A largely helical protein surface on which acidic and basic side chains alternate with aliphatic and aromatic ones poses a mixed chemical problem. A binder must cover the nonpolar patches while offering partners to the polar groups that it takes out of water. The surface here belongs to superoxide dismutase from Myroides, and the binder is a 66-residue miniprotein that faces it with two helices. Structures and outcomes alike are computed, not measured: each change in binding reflects how a predictive model judges that variant's interface.

Target sequence: MKRIKSLNLVLYFLAFLAASCGKKNDLVEVEIPKRETFIVEKKSALGQEKVKTKQGPFDMNPLAFQYEELSELFKPEEMALHYGEIHLSYANRLNTAIHNTPFVTDSLVGILTKVTPAQVEINHLASAYYNHNFFWQSISKETTTSPNTTLSAMITSSFGSYNNLKAEITRMAVEFEGSGWLWLIADHRNNLTLLTTENNTNPITLRLGKPLLVIDLWEHAYLASYKNDKEKYIKALLPHLNWEFANRRLSEQ

Starting binder: MAGLSREERREILAEILLELFDEARAAVRSIRAQARSSEGVSPASRKNLEAIREEIIEVIRRLEAL

Co-folded model of the target and the binder:
């Protein structure tokens, strides 16, 4: 399994992330990005850099972009609510729920694979925290990321073409009722499948394969910018899917 | 402008509150089921409901201020 090496954040480094008690979310993370060449690097007026958990082994992973850098996709204040309040709440509540349990030393994926049906609150909170972590990595401020050769071949084999994949994503998202998530997963035979999950369930707890990308279909994810027009939301989101992240996930074990 | 209008803030805060009510309902159902069992209500369930209550109160306060 390959990881982002050295890129790291020093390890990942999300450097500081390291500073956040040394824990990393298992799925993720990322890392020291290459030196950025942004024409403008702005602090978020909405306090993005201050989004941190109160205590506990899990903290917020910094976004790879400032809220304003995704303004073509989501209004910055909507991002502040989604990342800085909704997602942060799940992280804080997870830390509280696992306090004084054996889970305090587990990775997030470790919790998701160990939690029992009777531990409904920990399952719910860990799943919600995981799904949102995954969503932020599934989108990019850049619209130029693309599947690598391996993932492109899998897309062609499973869907016929990249355009067919996009059409199927759009159809499934528009037809989905209620709140949930739309996942691209690689199954145990390395075929690609699209899967919707209700509420905060996910492929890890369902044991359905390796997630590569996710799209958030909860109304809070699109209501402020798109109202109830899910098709407009998905059409805006598709160019922003982070295929660089999906490529790395496919190559890691 | 990059900010939300007052109407947009009311809409998304109301949605967040509705989602919190759904979580509160699920948490109360879990507590009721545990209260029927011989093991009783777990500390995690009580802490989860307390956290949801605190968030509901704060979102309501923000909605009232708009």
């Amino acid at each position: 399994m390959k990881r982002i090496k050295s890129l790291n954040l020093v390890l990942y480094f999300l450097a500081f992330l390291a500073a956040s008690c040394g824990k990393k979310n298992d799925l993720v993370e990322v890392e020291i990005p290459k030196r950025e060449t942004f024409i403008v690097e702005k602090k978020s007026a909405l306090g993005q850099e201050k989004v941190k958990t109160k205590q506990g082994p899990f903290d917020m992973n910094p976004l790879a972009f400032q809220y304003e850098e995704l303004s073509e996709l989501f209004k910055p204040e909507e991002m502040a609510l989604h990342y800085g309040e909704i997602h942060l709440s799940y992280a804080n509540r997870l830390n509280t729920a696992i306090h004084n349990t054996p889970f305090v030393t587990d990775s997030l994926v470790g919790i998701l694979t160990k939690v029992t049906p009777a531990q409904v609150e920990i399952n719910h909170l860990a799943s919600a925290y995981y799904n949102h972590n995954f969503f932020w990595q599934s989108i990019s401020k850049e619209t130029t990321t693309s599947p690598n050769t391996t993932l492109s071949a899998m897309i062609t084999s499973s869907f016929g073409s990249y355009n067919n994949l996009k059409a199927e994503i759009t159809r499934m998202a528009v037809e989905f009722e209620g709140s949930g998530w739309l996942w691209l997963i690689a199954d145990h035979r390395n075929n690609l499948t699209l899967l919707t999950t209700e509420n905060n369930t996910n492929p890890i707890t369902l044991r359905l394969g390796k997630p590569l990308l996710v799209i958030d279909l909860w109304e809070h994810a699109y209501l402020a910018s798109y109202k109830n027009d899910k098709e407009k939301y998905i059409k805006a989101l598709l160019p922003h899917l982070n295929w660089e992240f999906a490529n790395r996930r496919l190559s890691e074990q | 402008m990059a900010g939300l209008s007052r109407e947009e803030r009311r809409e998304i805060l109301a949605e967040i509150l509705l989602e919190l009510f759904d979580e509160a309902r699920a948490a109360v159902r879990s507590i009721r089921a545990q209260a029927r069992s011989s093991e009783g209500v777990s500390p995690a369930s009580r802490k989860n409901l307390e956290a949801i209550r605190e968030e509901i109160i704060e979102v309501i306060r923000r909605l009232e201020a708009l």

Each variant is made from the running best, initially the starting binder, and compared with it. Mutations always refer to the binder.

## Variant 1: R9→I

R9→I, in helix 1, pushes predicted binding sharply downward. R9 lies against target E77 and forms a salt bridge with it, whereas I9 makes no consistent contact with the target. Isoleucine has neither the charge nor the reach of arginine, so the lost ion pair is the likely cause. A new contact between binder E11 and target L223 does not compensate, and R9 is retained.

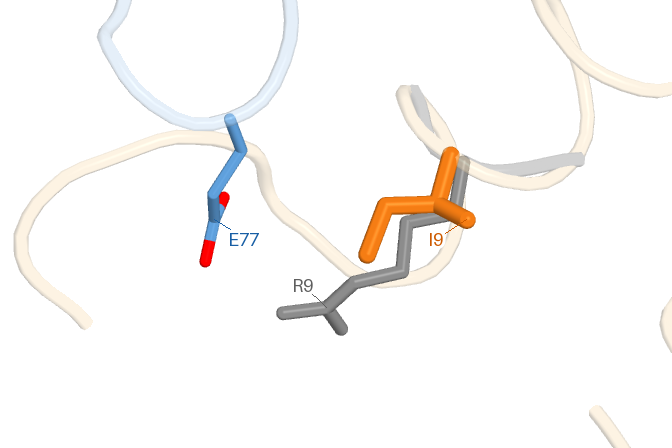
R9→I beside target E77, with the old side chain in gray, the new one in orange and target residues in blue. Here and below, any dashes link polar atoms that lie close in one sampled model; a bond that most other predictions lack is treated as absent in the text.

## Variant 2: I12→L, E15→P, E23→D, K47→E

Taken together, I12→L, E15→P and E23→D in helix 1 and K47→E in helix 2 appear to disfavor binding strongly in the model. L12 keeps the contact with target L81 and adds E78 and A224, while P15 and E47 touch the same residues as their predecessors. The shorter D23 still engages target R93 and H124 but loses Y90.

The binder also repositions, breaking the links from its L4 backbone and R9 side chain to target E77. Proline lacks the amide hydrogen that a helix needs and may distort helix 1, although no mutation is isolated here. None is carried forward.

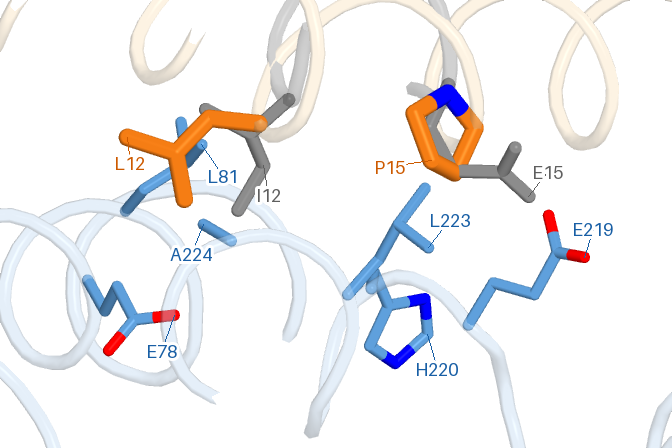
I12→L and E15→P with target E78, L81, E219, H220, L223 and A224.

## Variant 3: L13→I, R62→M

Binding is evaluated for L13→I in helix 1 with R62→M in helix 2, and the pair is predicted to hurt it. I13 rests against target L81, which L13 only grazes. M62 stays beside target E85 but cannot form the salt bridge that arginine makes, and binder N48 loses its hydrogen bond to target R93. The polar losses plausibly outweigh the added packing, though the two mutations are not separated. Both are dropped.

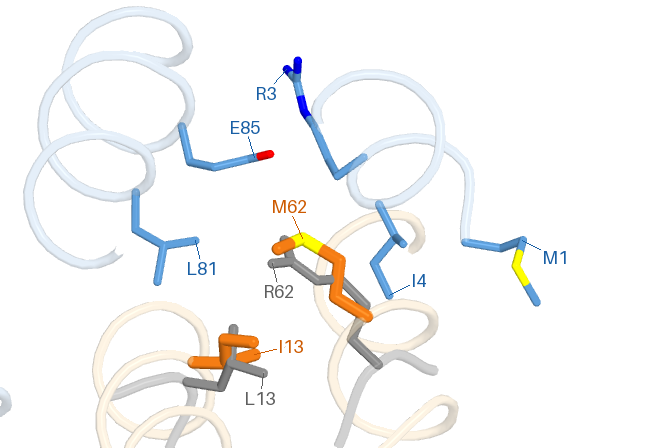
R62→M and L13→I with target E85 and L81.

## Variant 4: L4→S, E8→D, I16→V, K47→L

With L4→S in the N-terminal loop, E8→D and I16→V in helix 1, and K47→L in helix 2, the binder is predicted to be far looser than the running best. The model cannot place it reliably, so its new contacts are unknown.

In the running best, L4 lies against target K75 and E77, E8 pairs with K75 and K227, I16 covers I86, and K47 meets T96. Shortening several interface side chains at once may remove too much contact, but the responsible mutation cannot be identified. The set is discarded.

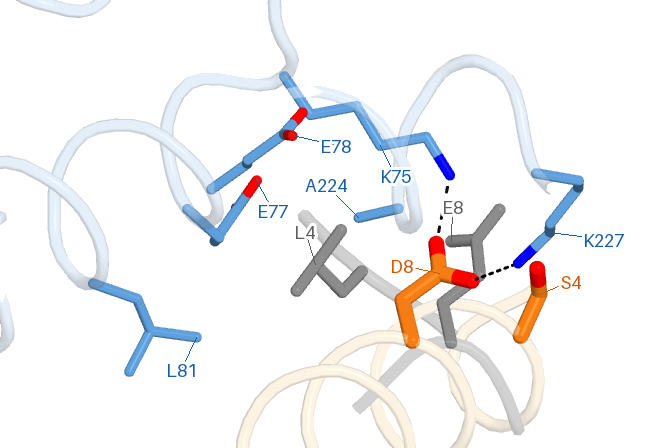
E8→D and L4→S with target K75, E77, E78, L81, A224 and K227.

## Variant 5: E8→D

E8→D alone likely makes the binder neither tighter nor looser in prediction. D8 preserves the salt bridges to target K75 and K227, presumably because these flexible lysines can accommodate a carboxylate on a shorter stem. This mutation is therefore unlikely to explain variant 4 by itself. The running best keeps E8.

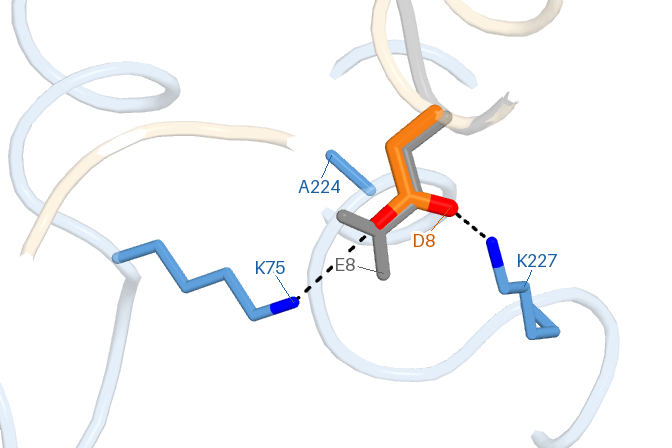
E8→D with target K75, A224 and K227.

## Variant 6: L4→M, E11→D

L4→M in the loop, combined with E11→D in helix 1, moves predicted binding upward. M4 keeps the side-chain contacts with target K75 and E77 and extends to E78 and A224, although the backbone hydrogen bond to E77 is absent from this model. D11 gives up the salt bridge to target K227 and only brushes L223.

The flexible, unbranched methionine may fit this patch better than leucine, but neither mutation is tested alone. Both enter the running best.

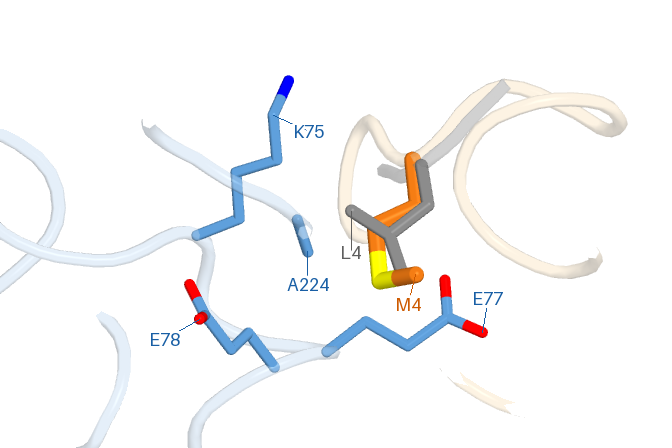
L4→M with target K75, E77, E78 and A224, the old binder being superposed on the new pose.

## Variant 7: E50→A

Taken on its own, E50→A in helix 2 appears to be binding-neutral in the model. Neither side chain makes a persistent contact with the target. The binder settles slightly differently, but no interaction at position 50 is gained or lost, which fits the outcome. The mutation is not adopted.

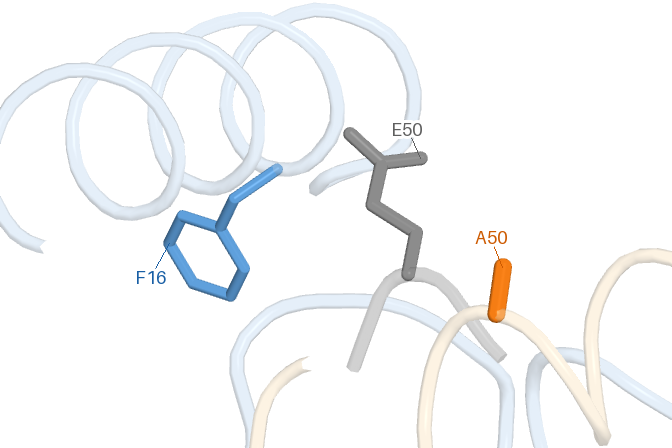
E50→A, with target F16 also drawn.

## Variant 8: E23→M, E54→D

The combination of E23→M in helix 1 and E54→D in helix 2 is predicted to hurt binding severely, and no reliable bound arrangement emerges. In the running best, E23 hydrogen-bonds to target Y90 and H124 and forms a salt bridge with R93, while E54 has no stable target partner.

Methionine cannot reproduce the polar network of a carboxylate. Position 23 is thus the likelier source of the loss, although an indirect effect of D54 is not excluded. Neither mutation is kept.

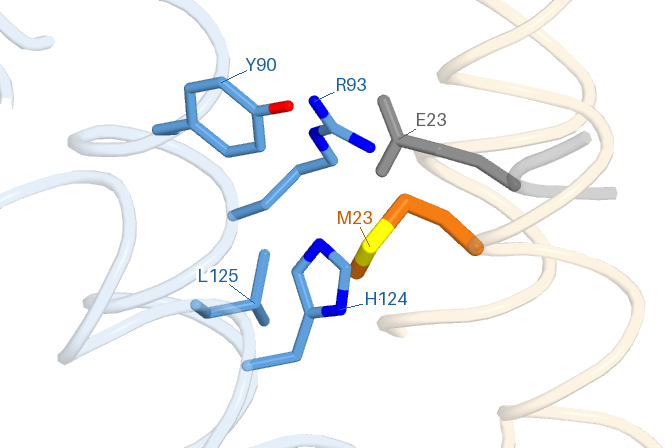
E23→M with target Y90, R93, H124 and L125.

## Variant 9: A44→Q

A44→Q, in helix 2, yields a binder predicted to be tighter than the running best. A44 contacts only target A97. Q44 keeps that contact and reaches the adjoining target loop, where it hydrogen-bonds to the backbone of H99.

The binder adjusts its position, so that S30 gains close contact with target E121 and N48 loses it. The gain plausibly comes from an amide long enough to meet a backbone group that alanine cannot reach. Q44 joins the running best.

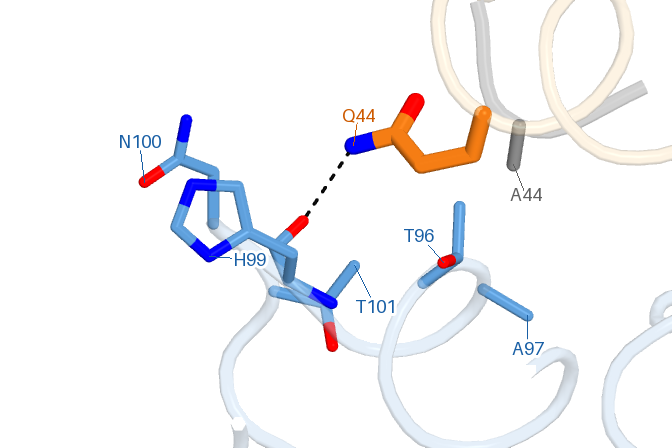
A44→Q with target T96, A97, H99, N100 and T101.

## Variant 10: E15→A, D22→Q

E15→A with D22→Q, both in helix 1, leaves the binder about as tight as the running best in prediction. E15 lies against target E219, H220 and L223, placing its negative charge near that of E219. Alanine removes this repulsion but keeps only faint contact with E219 and L223, so the two effects may cancel.

Q22 just reaches target W218, whereas D22 has no regular partner, and the binding orientation changes somewhat. The running best is unchanged.

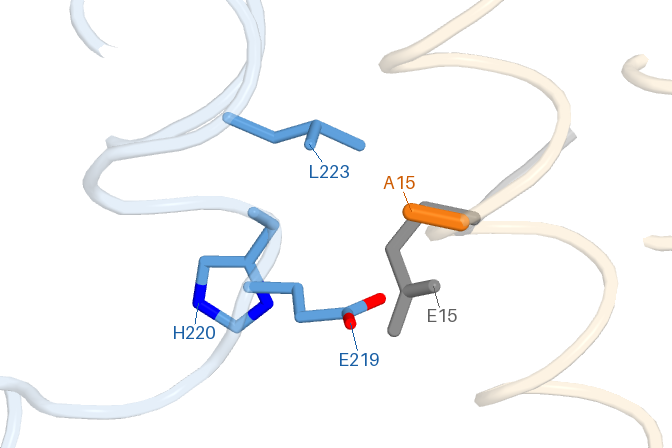
E15→A with target E219, H220 and L223.

## Variant 11: E8→Q, E23→D

E8→Q and E23→D, both in helix 1, push predicted binding downward. Q8 replaces the salt bridge to target K75 with hydrogen bonds to K75 and the backbone of A224. D23 keeps the salt bridge to R93 and the hydrogen bond to H124 but, as in variant 2, loses Y90.

Other contacts rearrange: binder E55 gains a salt bridge to target R93, while S30 loses its hydrogen bond to E121. The missing charge at position 8, the shorter reach at position 23, or both could explain the decline. Neither mutation is retained.

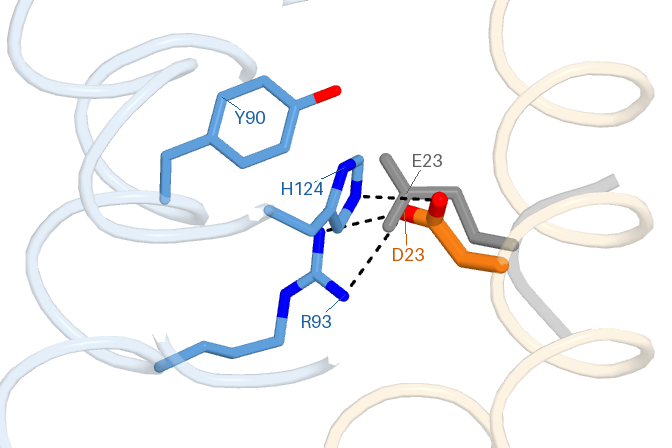
E23→D with target Y90, R93 and H124.

## Variant 12: A26→V

By itself, A26→V in helix 1 appears to leave computed binding unchanged. A26 has no lasting target contact, and V26 only skims target V120. Meanwhile, binder N48 gains a hydrogen bond to target E121 as S30 loses one. The added nonpolar surface seems too lightly engaged to matter, and the running best keeps alanine.

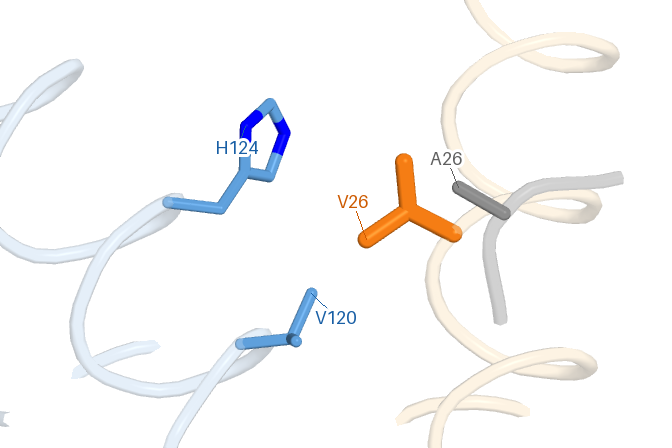
A26→V with target V120 and H124.

## Variant 13: E19→Q

Binding is evaluated for E19→Q in helix 1, which the model predicts to weaken it. E19 lies against target W218 and H220 and hydrogen-bonds to H220. Q19 keeps the W218 contact and that hydrogen bond, and adds a bond to Y90, although it fits less closely against H220.

These contacts do not readily explain the loss. Because the two side chains are nearly the same size, the negative charge may be what matters beside the histidine. E19 stays.

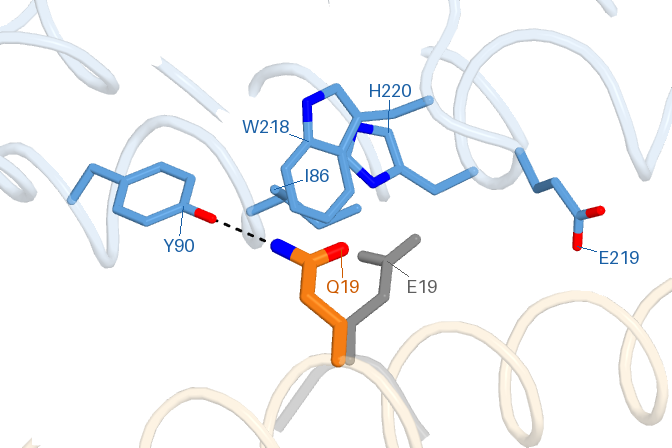
E19→Q with target I86, Y90, W218, E219 and H220.

## Variant 14: M4→Y

With M4→Y in the N-terminal loop, the binder is expected to be far looser than the running best, and the model finds no dependable placement for it. In the current model of the running best, M4 sits against target E77, E78 and A224 and makes a backbone hydrogen bond to E77. A site that accepts leucine and methionine may lack room for a rigid aromatic ring, although no clash can be confirmed. M4 is retained.

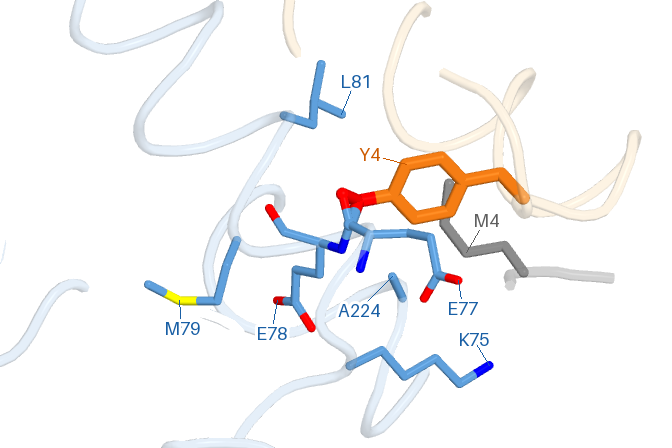
M4→Y with target K75, E77, E78, M79, L81 and A224.

## Variant 15: S5→T, A26→V, A27→T, A51→Q

S5→T in the loop, A26→V and A27→T in helix 1, and A51→Q in helix 2 likely make the binder tighter than the running best, according to the model. T5 remains without a regular target contact, and T27, like alanine, only grazes target E121. V26 now rests against target H124. Q51 keeps the contact with R93 and extends to T96, with which it forms a hydrogen bond. Binder Q44 also reaches T96, while N48 loses its bond to R93.

Q51 offers the most evident chemical gain, and A26→V was neutral alone, but the credit belongs to the set. All four mutations are carried forward.

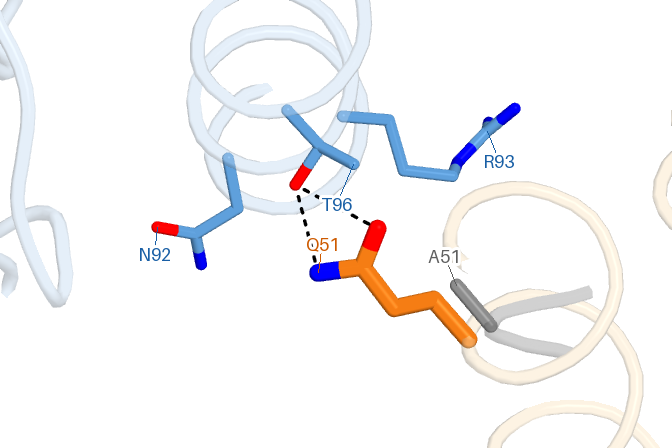
A51→Q with target N92, R93 and T96.

## Variant 16: A2→E, E8→G

A2→E in the loop, together with E8→G in helix 1, lowers predicted binding. E2 loses the faint contact that alanine makes with target P76. G8 gives up the salt bridges to K75 and K227 and merely brushes A224. Binder E15 and Q44 also lose contact with target L223 and T96, respectively.

With variants 5 and 11, this suggests that position 8 benefits from a negative charge, although it is never removed in isolation and glycine may also destabilize the helix. Both mutations are dropped.

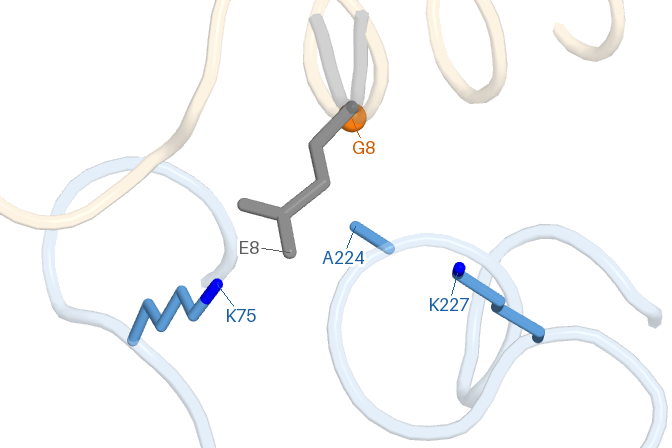
E8→G with target K75, A224 and K227.

## Variant 17: E15→H

Taken alone, E15→H in helix 1 appears to be neutral for predicted binding. H15 preserves the contacts with target E219, H220 and L223 and replaces the like-charge approach to E219 with a hydrogen bond. The binder also moves, bringing its M1 against target S71, F74 and K75.

These changes look favorable and do not account for the lack of a gain. As in variant 10, relieving the repulsion brings no evident benefit, and E15 remains.

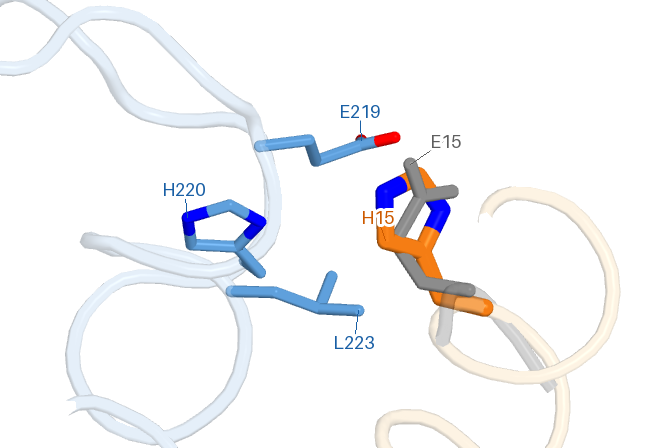
E15→H with target E219, H220 and L223.

## Variant 18: A2→F, G3→E, E19→Q, N48→Y

A2→F and G3→E in the loop, E19→Q in helix 1, and N48→Y in helix 2 are together predicted to hurt binding greatly. Where A2 only grazes target P76, F2 contacts K42, L46, E68 and P76 and forms a backbone hydrogen bond with E77. E3 makes only light contact with K75 and E77, and Q19 behaves as in variant 13. Y48 lies against target E121 and L125 but loses the hydrogen bond that asparagine makes to E121.

Binder S30 also loses its bond to E121, and E23 and E15 lose packing against target Y90 and L223, respectively. E19→Q is already unfavorable alone, and the disturbance around E121 may add to its cost. The set is discarded.

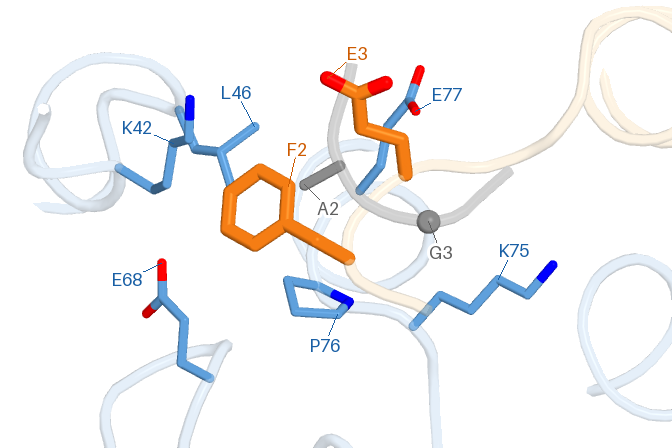
A2→F and G3→E with target K42, L46, E68, K75, P76 and E77.

## The final design and what the target favors

The overall best is variant 15, which carries L4→M, S5→T, E11→D, A26→V, A27→T, A44→Q and A51→Q. It is predicted to bind far more tightly than the starting binder, and its interface is modelled with confidence.

Final sequence: MAGMTREERRDILAEILLELFDEARVTVRSIRAQARSSEGVSPQSRKNLEQIREEIIEVIRRLEAL

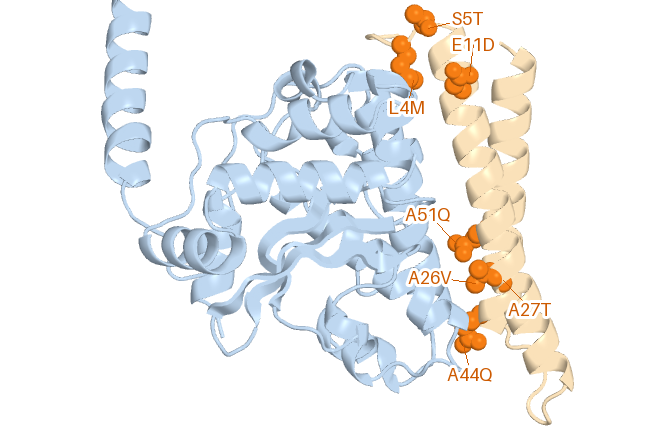
The whole final complex, with the target in pale blue, the binder in pale orange and side chains that differ from the start as orange spheres.

The predictions favor charge pairing along helix 1. Single mutations support arginine at binder position 9, facing target E77, and glutamate at 19, beside W218 and H220. Combined mutations suggest an acid of either length at 8 for K75 and K227, and a full-length glutamate at 23 for Y90, R93 and H124. Among the nonpolar contacts, the best design uses a flexible methionine at 4 against target E77 and A224, and isoleucines at 12 and 16 over L81 and I86.

On helix 2, the predictions favor long amide side chains: glutamine at 44 for the backbone of target H99 and, on less direct evidence, at 51 for T96. The best design also keeps R62 paired with target E85 and surrounds E121 with hydrogen-bond donors, including S30 and N48. Binder positions 26 and 50 tolerate the substitutions tried, and position 15 accepts alanine or histidine.

The predictions argue against tyrosine at position 4 and against removing the charge at 9 or 19. Less directly, they disfavor neutral residues at 8, 23 and 62, a shortened side chain at 23, and proline within helix 1. Added packing does not appear to repay the loss of a well-placed polar interaction on this surface.